The target is a protein containing a ribbon-helix-helix domain. The site on it is made mostly of helices, with adjoining strands and loops, and the binder is a helical minibinder of 94 residues.

Target sequence: MCKLFIKADPALWESHTRSLRIDGMVTSVRLENFFWTTLDEIARRDSMNSVQLIAKLYNESIDAGHDLGNFTSFLRVCCGRYLALQLSGDIPARADIPIAALDADSILDAEKVNYH

Starting binder: SIPERTAPLLEELAEFLSNNGFSPKEAFLIILLIQIAIYSDRPLDDAIDIFNFLLPFLRGRRVSSEEARRARREAIRRLRAIKREFERARRAQQ

Backbone model:
């Protein structure tokens, strides 16, 4: 167990910045490489790139009424939820199954019940 | 080194989580996310938020709401100790 943590590649927590356009505004997003890798994986499953995914997540979150006061924190949570849902089996491990094909309302409703 | 000083505490937290309603894989994911938050020197609240967003993935193991709240409080206490050790180790390298 300790070797897994001691020998973890430091690149995982090195940060990189990518620029994106949301609603006509150019925004810079700075995240650790672990989260960029996760976002790239999610985006690839739905045949898009991470910039397109981030814009989609931003707009869908606003439509759902979420407070986006710290957008990078929101993105990290999305990555964590993706990985946790893969562990639970709610998101299939097979990368050829798009996220868009899943029953998002059922997954979100289960998440809300556990928080309250 | 920072990993050598903090990794035993991370391992203890993983073991605690495994004994308190999380599967070994869930515990490993939580600890990986915590490690990234700590080593990137983000505020402690970011690591605490990990528990708040991952708690719904308790897999219906036989724990009461009170047991879950106690487990969360203890996990946060251990997380504070890890953050303090990280800060001490970083300061010692200066």
């Amino acid at each position: 167990m300790c070797k897994l943590f001691i020998k973890a590649d430091p690149a995982l927590w090195e940060s990189h910045t990518r620029s994106l356009r949301i609603d006509g505004m150019v925004t810079s997003v700075r995240l650790e490489n672990f989260f960029w890798t996760t976002l790239d994986e999610i985006a690839r499953r739905d045949s898009m790139n991470s910039v397109q995914l981030i814009a989609k997540l931003y707009n869908e979150s606003i439509d759902a009424g979420h407070d986006l006061g710290n957008f990078t924190s929101f993105l990290r949570v999305c990555c964590g939820r993706y990985l946790a849902l893969q562990l639970s089996g709610d998101i299939p491990a097979r990368a050829d199954i798009p996220i868009a094909a899943l029953d998002a309302d059922s997954i979100l409703d289960a998440e809300k019940v556990n928080y309250h | 080194s920072i990993p050598e000083r903090t990794a035993p505490l991370l391992e203890e937290l993983a073991e605690f989580l495994s004994n308190n309603g999380f599967s070994p894989k869930e515990a490993f994911l939580i600890i990986l996310l915590i490690q990234i938050a700590i080593y990137s020197d983000r505020p402690l609240d970011d690591a605490i938020d990990i528990f708040n967003f991952l708690l719904p993935f308790l897999r219906g193991r036989r724990v009461s709401s009170e047991e879950a709240r106690r487990a969360r409080r203890e996990a946060i206490r251990r997380l504070r100790a890890i953050k303090r050790e990280f800060e001490r180790a970083r300061r010692a390298q200066q």

Nothing here is measured in a lab: all structures and outcomes are computed predictions. Each mutant is made from the working design, the best so far, and compared with it. Every swap is in the binder.

## Positions 10 and 29

Would the L10->Y/L29->M mutant be predicted to bind the target more weakly than the starting design, or more strongly?

Result: Much more weakly, the prediction says. In helix 1, L10 rests on the target's F5, while L29 in helix 2 meets the target's L83, A84 and L87. The mutant has no reliable pose. A bulky tyrosine or a flexible methionine may fit these nonpolar contacts poorly, but we cannot tell which matters.

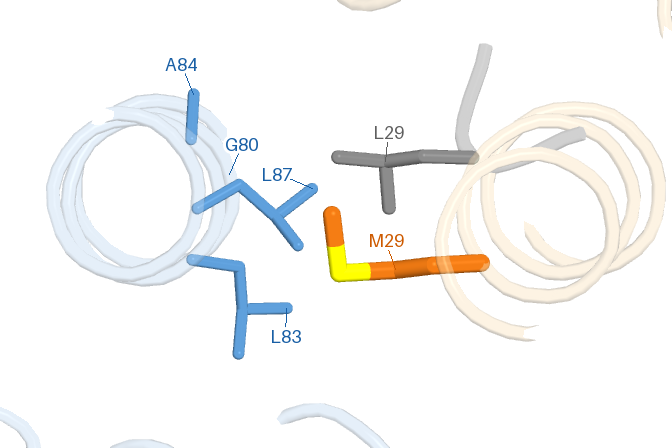
L29->M beside the target's G80, L83, A84 and L87, with the old side chain gray, the new one orange and target residues blue. Each close-up shows one of several predicted models, with close polar atoms joined by dashes; some don't hold up in repeat predictions, and the text doesn't count them.

## Position 25

Relative to the working design, would K25->D be expected to raise or lower binding?

Result: Lower it sharply, by prediction. K25, in helix 2, lies against the target's L87, and with aspartate the complex cannot be placed with confidence. Lysine's long carbon chain may suit a leucine neighbor better than a short acid does, at least in this starting sequence.

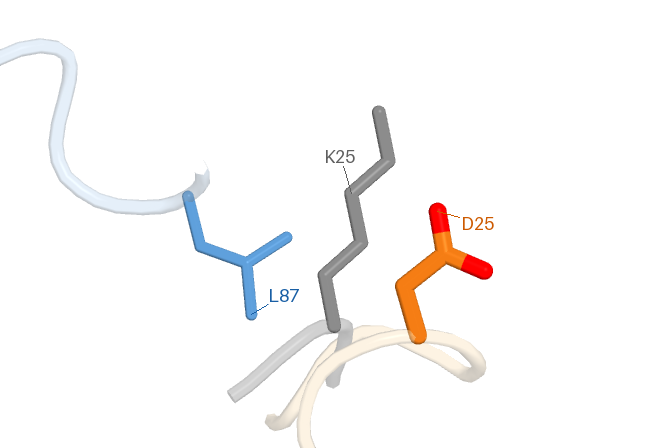
K25->D beside the target's L87.

## Positions 26 and 28

Does E26->D/F28->R improve predicted binding?

Result: No, it makes it far worse. In helix 2, E26 only grazes the target's L87, whereas F28 presses on the target's L4 and F5. No dependable pose remains. Putting a charge into that oily contact is the likelier cause, though the swaps are not tested apart.

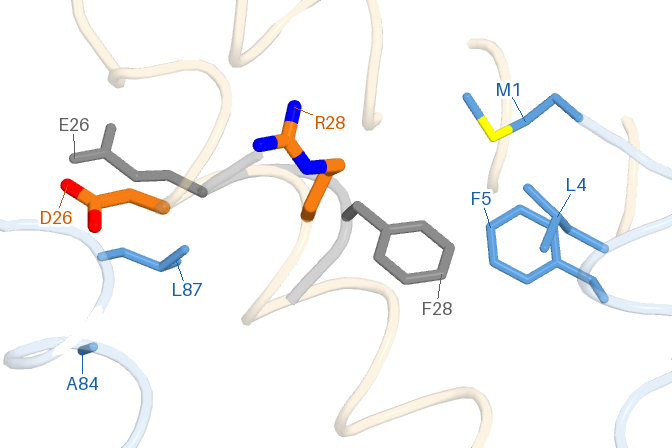
F28->R/E26->D laid onto the earlier design's pose, with the target's M1, L4, F5, A84 and L87.

## Positions 4 and 39

Would E4->I/Y39->H be expected to give weaker or stronger binding?

Result: Far weaker, most likely. E4 in helix 1 has no lasting contact with the target, and Y39 in helix 2 leans on the target's W13. The mutant's placement is uncertain, so its contacts cannot tell us whether the smaller ring or the added nonpolar side chain is responsible.

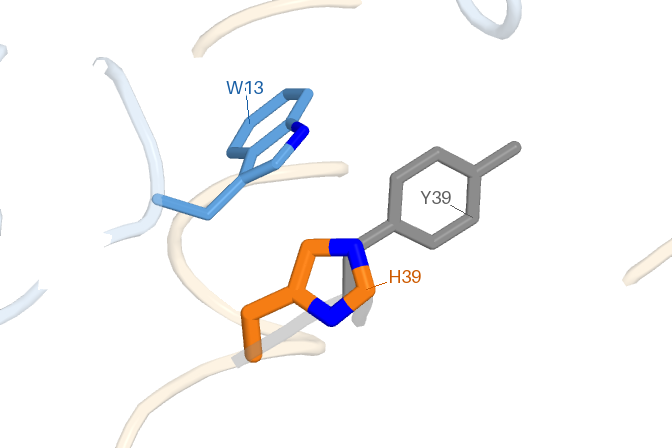
Y39->H beside the target's W13.

## Position 31

Should we expect I31->F to raise or lower binding?

Result: Lower it greatly, in the model. I31 in helix 2 sits against the target's F5, and phenylalanine leaves no convincing pose. Both side chains are hydrophobic, so the trouble is probably shape: a rigid ring may not fit where a compact, branched residue does.

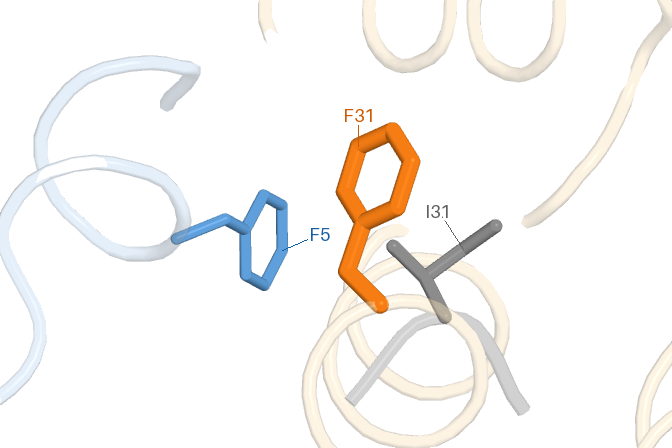
I31->F beside the target's F5.

## Positions 29 and 42

Does L29->F/R42->M improve predicted binding to the target?

Result: Yes, and the mutant becomes the working design. F29 keeps the target's L83 and L87, and reaches its F34 in place of A84. In the loop after helix 2, R42 forms a salt bridge with the target's E32 but also sits near the like charge of its R76. M42 gives up both and nestles against the target's F35 and R76. The binder's D46 also gains a hydrogen bond to the target's S73. Aromatic packing and relief of repulsion are both plausible contributors.

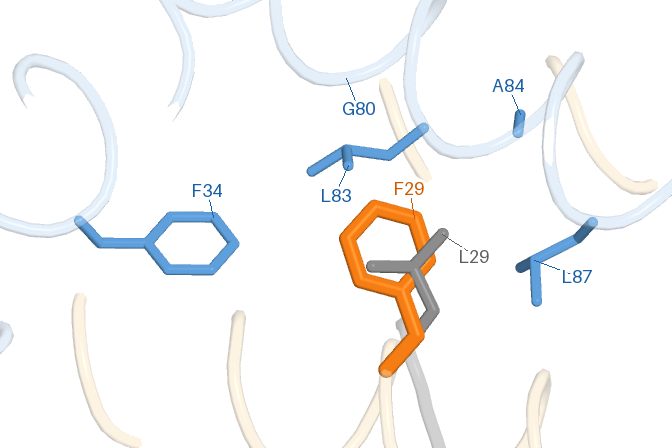
L29->F among the target's F34, G80, L83, A84 and L87.

## Position 29

Is the F29->Y mutant predicted to bind more weakly or more strongly?

Result: More weakly, most likely. Tyrosine meets the same target residues, F34, L83 and L87, but the binder's A7, E11 and S40 lose packing elsewhere. The only chemical difference is a hydroxyl, which is probably costly to bury in so nonpolar a patch.

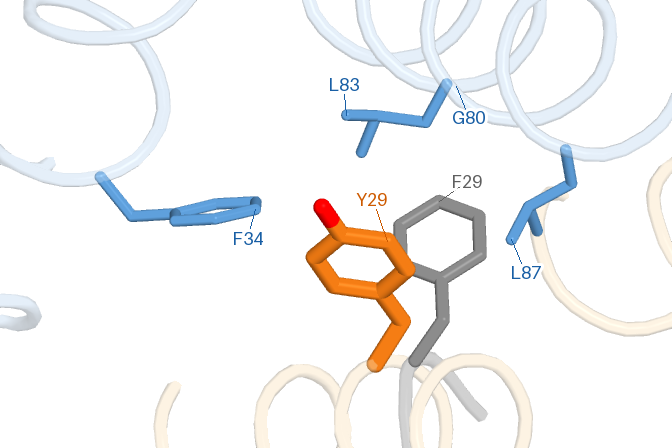
F29->Y among the target's F34, G80, L83 and L87.

## Positions 43 and 56

Would P43->D/P56->L be expected to raise or lower binding?

Result: Lower it, most likely. P43, in the loop, brushes the target's R76, but aspartate finds no steady partner despite its opposite charge. P56 in helix 3 rests on the target's Y115, whereas leucine only skims that residue and N114. The binder's S40 also loses its hydrogen bond to the target's E32. Removing two prolines may alter the backbone as well as the contacts.

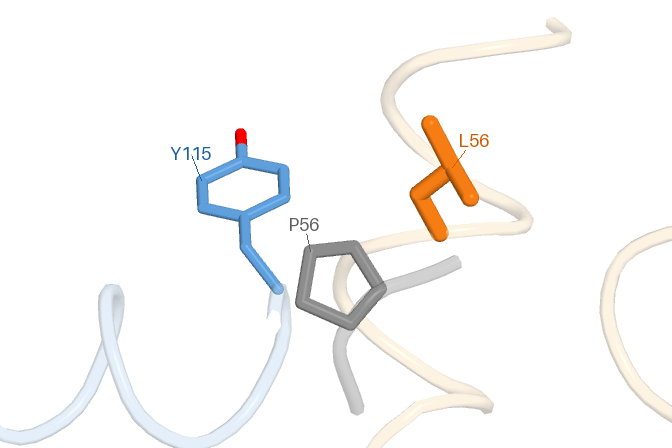
P56->L near the target's Y115, with the old binder laid onto the new pose.

## Positions 35 and 56

Does Q35->L/P56->E improve predicted binding?

Result: No, it is far worse, with no trustworthy pose. Q35 in helix 2 hydrogen-bonds to the backbone of the target's F5, which a leucine side chain cannot do. That loss is a reasonable suspect, but the P56 contact with the target's Y115 is altered at the same time.

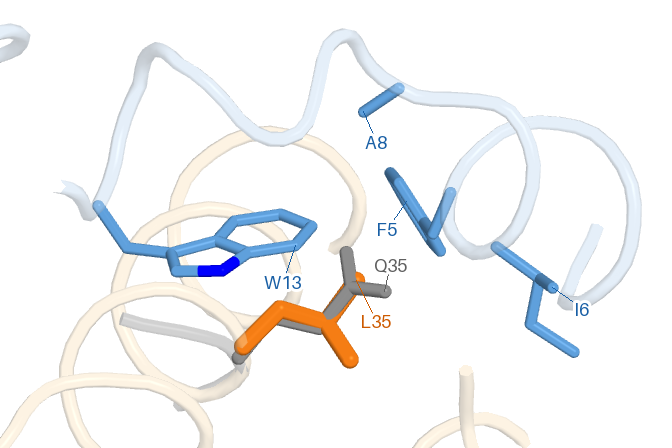
Q35->L near the target's F5, I6, A8 and W13.

## Positions 25 and 29

Would K25->D/F29->L make the computed binding weaker or stronger?

Result: Probably neither; the two are roughly equal, and the working design stays. D25 still touches the target's L87, and L29 holds the target's L83 and L87 while losing F34. The binder's D46 moves its hydrogen bond from the target's S73 to N70. Notice that K25->D, so damaging earlier, is tolerated here. With leucine back at 29, the mutant differs from that earlier one only by M42, which suggests the methionine helps.

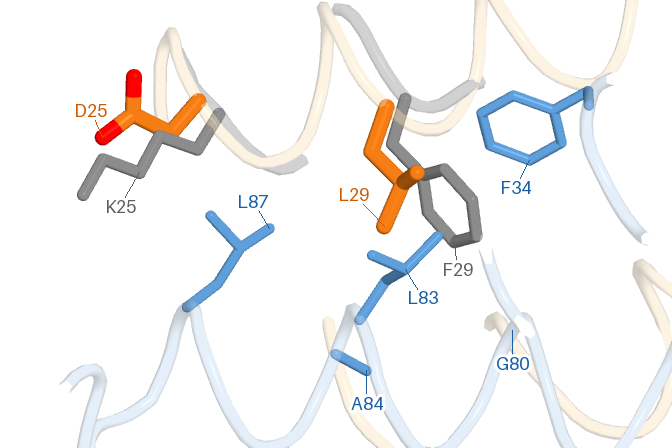
F29->L/K25->D with the target's F34, G80, L83, A84 and L87.

## Positions 10 and 35

Is L10->I/Q35->N expected to raise or lower binding?

Result: Lower it, and by a lot; the model settles on no firm pose. L10 by now has no steady target contact, while Q35 still bonds to the backbone of the target's F5. Asparagine keeps the amide but is one carbon shorter and may fall short. Isoleucine could also unsettle helix 1.

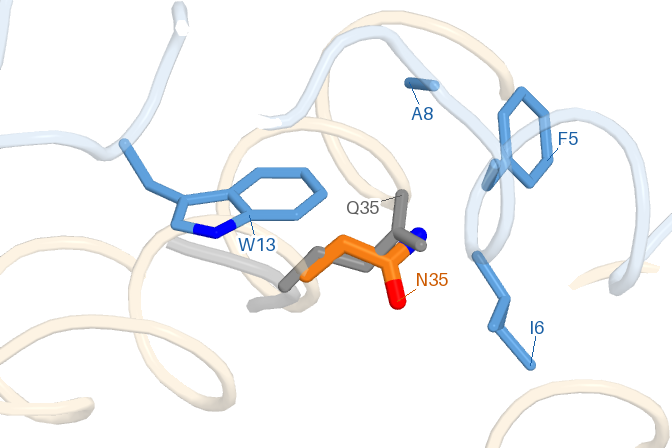
Q35->N near the target's F5, I6, A8 and W13.

## Positions 10 and 59

Does L10->T/R59->Y improve modelled binding?

Result: No, it is predicted to be much worse, again without a credible pose. L10 makes no regular contact, and R59 in helix 3 scarcely reaches the target's Y115, so the contacts do not explain this. Perhaps L10 supports the binder's own fold.

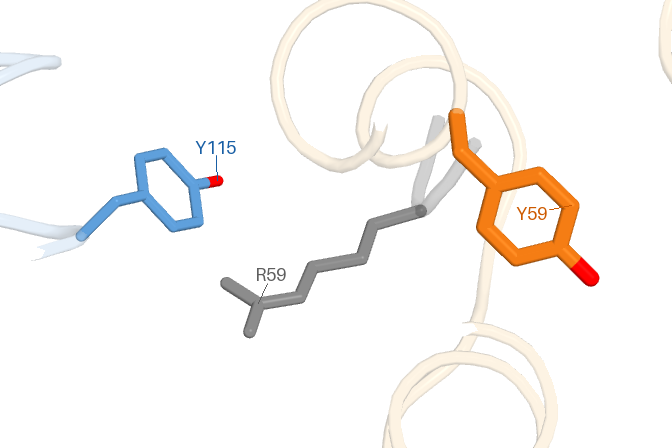
R59->Y laid onto the earlier design's pose, near the target's Y115.

## Position 18

Would the S18->E mutant be expected to bind more weakly or more strongly?

Result: More strongly, the prediction says, and S18->E is carried forward. Neither serine nor glutamate at this helix 1 position holds a contact with the target, though the binder's I36 newly meets the target's F35. The effect seems indirect, perhaps because glutamate favors a helix more than serine does.

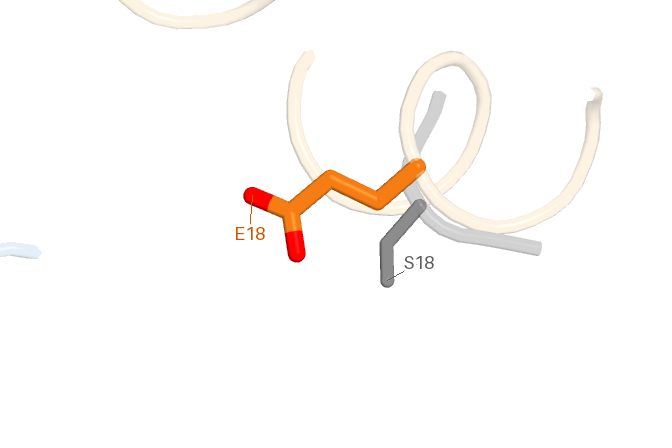
S18->E, with no target residue close enough to be drawn.

## Positions 29 and 43

Relative to the new working design, would F29->I/P43->M be expected to raise or lower binding?

Result: Lower it steeply, in the prediction, which yields no secure pose. F29 lies on the target's F34 and L83, while P43 is at the fringe of the target's S73 and R76. Isoleucine branches close to the backbone and may fill the ring's space badly, or the loop may need its proline.

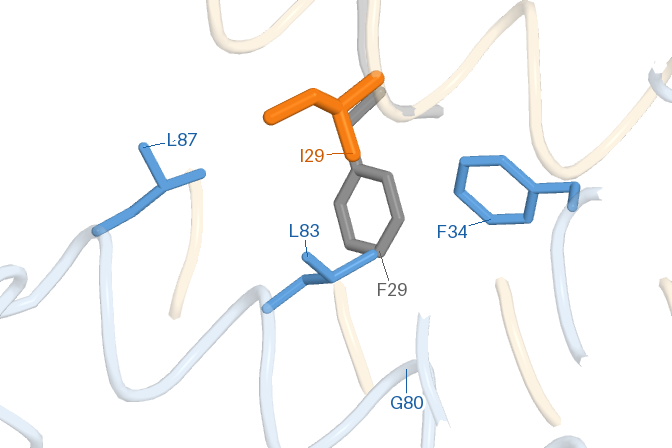
F29->I among the target's F34, G80, L83 and L87.

## Positions 32 and 57

Does L32->W/F57->L improve predicted binding?

Result: No, it makes it far worse. In helix 2, W32 keeps leucine's contacts with the target's L12 and F34 and adds A8. In helix 3, L57 keeps the target's A84 but trades S88 for R81 and E111. Meanwhile the binder's F29 leaves the target's F34, and S40 loses its hydrogen bond to the target's E32. New contacts need not mean a better fit: tryptophan may crowd its neighbors, or leucine may leave a gap.

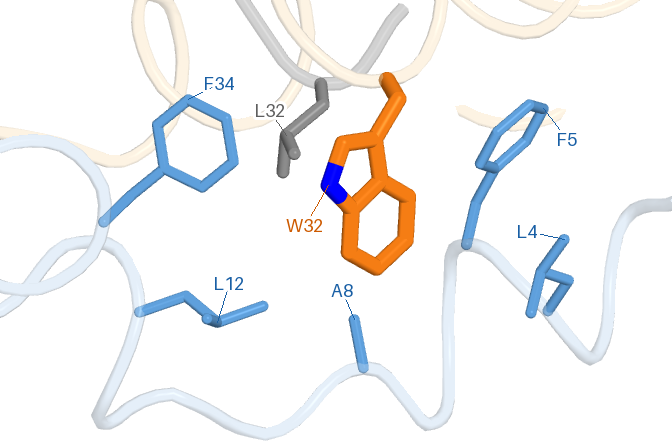
L32->W among the target's L4, F5, A8, L12 and F34.

## Positions 7 and 25

Is A7->I/K25->I predicted to give weaker or stronger binding?

Result: Weaker, most likely. In helix 1, I7 just reaches the target's I6, where alanine has no steady contact, and I25 lies on the target's L87 as lysine does. The contacts offer no clear reason for the decline, but extra hydrophobic bulk at these edges brings no predicted benefit.

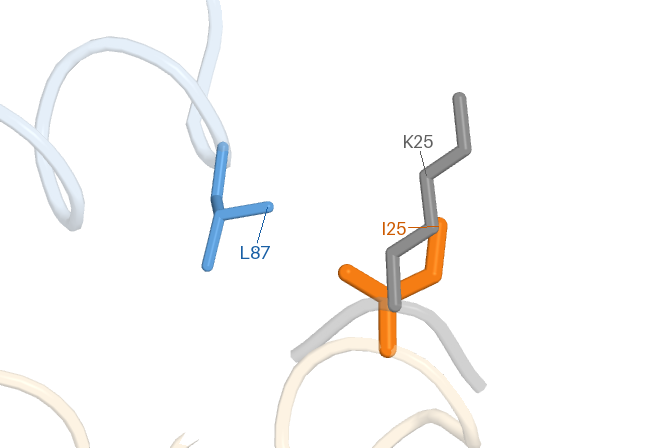
K25->I beside the target's L87.

## Positions 29 and 56

Should F29->L/P56->E be expected to raise or lower binding?

Result: Lower it, most likely. L29 keeps the target's L83 and exchanges F34 for A84. P56 touches the target's N114, but glutamate finds no stable partner. The pose shifts, and the binder's S40 and D46 lose their hydrogen bonds to the target's E32 and S73. Since F29->L is tolerated in an earlier pairing, suspicion leans toward the glutamate, without proof.

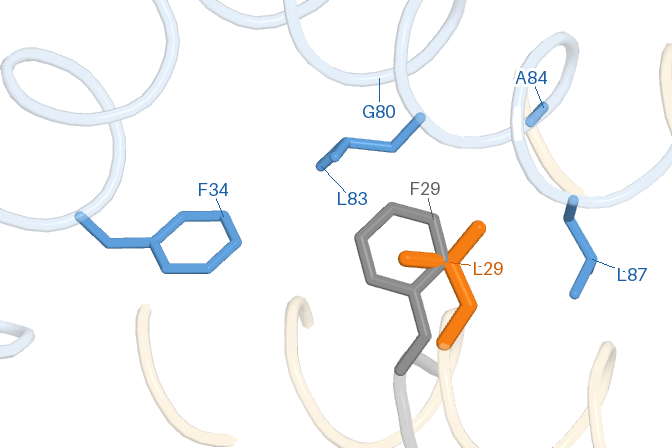
F29->L among the target's F34, G80, L83, A84 and L87.

## Positions 39 and 56

Does Y39->N/P56->R improve computed binding to the target?

Result: Yes, the model says, and both swaps are kept. N39 still touches the target's W13, so that contact needs no ring. R56 lies against the target's Y115, where proline meets N114; arginine's long chain and flat, charged tip can suit an aromatic neighbor. The pose shifts, taking the binder's F29 off the target's F34 and onto G80 and A84. Neither swap can be credited alone.

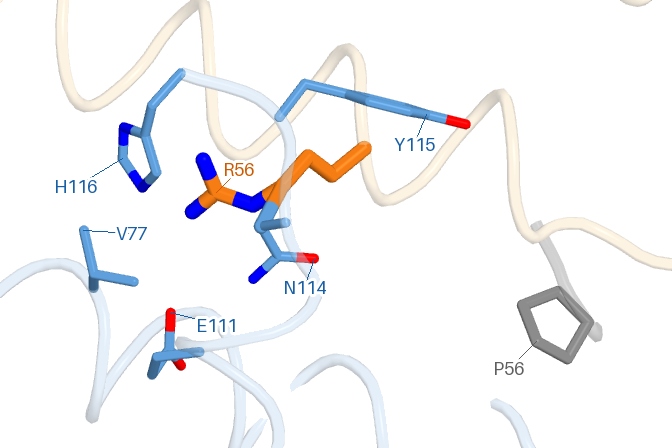
P56->R with the target's V77, E111, N114, Y115 and H116, the old binder laid onto the new pose.

## What the target wants

The best design overall carries S18->E/L29->F/Y39->N/R42->M/P56->R. It has a confidently modelled interface and is predicted to bind far better than the start.

Final binder: SIPERTAPLLEELAEFLENNGFSPKEAFFIILLIQIAINSDMPLDDAIDIFNFLLRFLRGRRVSSEEARRARREAIRRLRAIKREFERARRAQQ

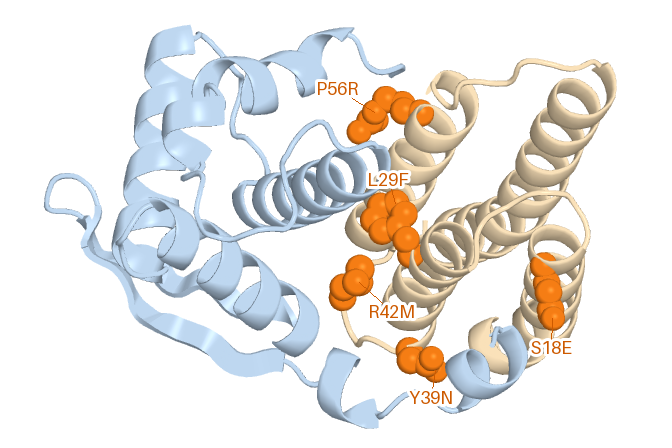
The whole final complex, with the target pale blue, the binder pale orange and side chains that differ from the start as orange spheres.

The predictions favor a closely fitted hydrophobic face on helix 2. The binder's F28 and I31 cover the target's F5, while its L32, L33 and I36 gather around the target's F34. Phenylalanine at 29 meets the target's G80, L83, A84 and L87, although leucine can serve there. From helix 3, F53 and F57 extend the packing along that same target helix.

Around this core, they favor polar side chains with suitable reach. The binder's Q35 bonds to the target's backbone, at I6 in the final pose. The binder's E15, D41 and D46 form salt bridges with the target's K3, R30 and R76, and its S40 and D49 hydrogen-bond to the target's E32 and S73. The best design also has an uncharged methionine at 42, asparagine at 39, arginine at 56 and, away from the interface, glutamate at 18.

The clearest things to avoid, in these predictions, are a ring at binder position 31 and a hydroxyl on the ring at 29. Mutants with a charge at 28, tryptophan at 32, glutamate at 56, or a replacement for L10, Q35 or P43 also fare poorly, but each carries a second swap, so those warnings are less certain.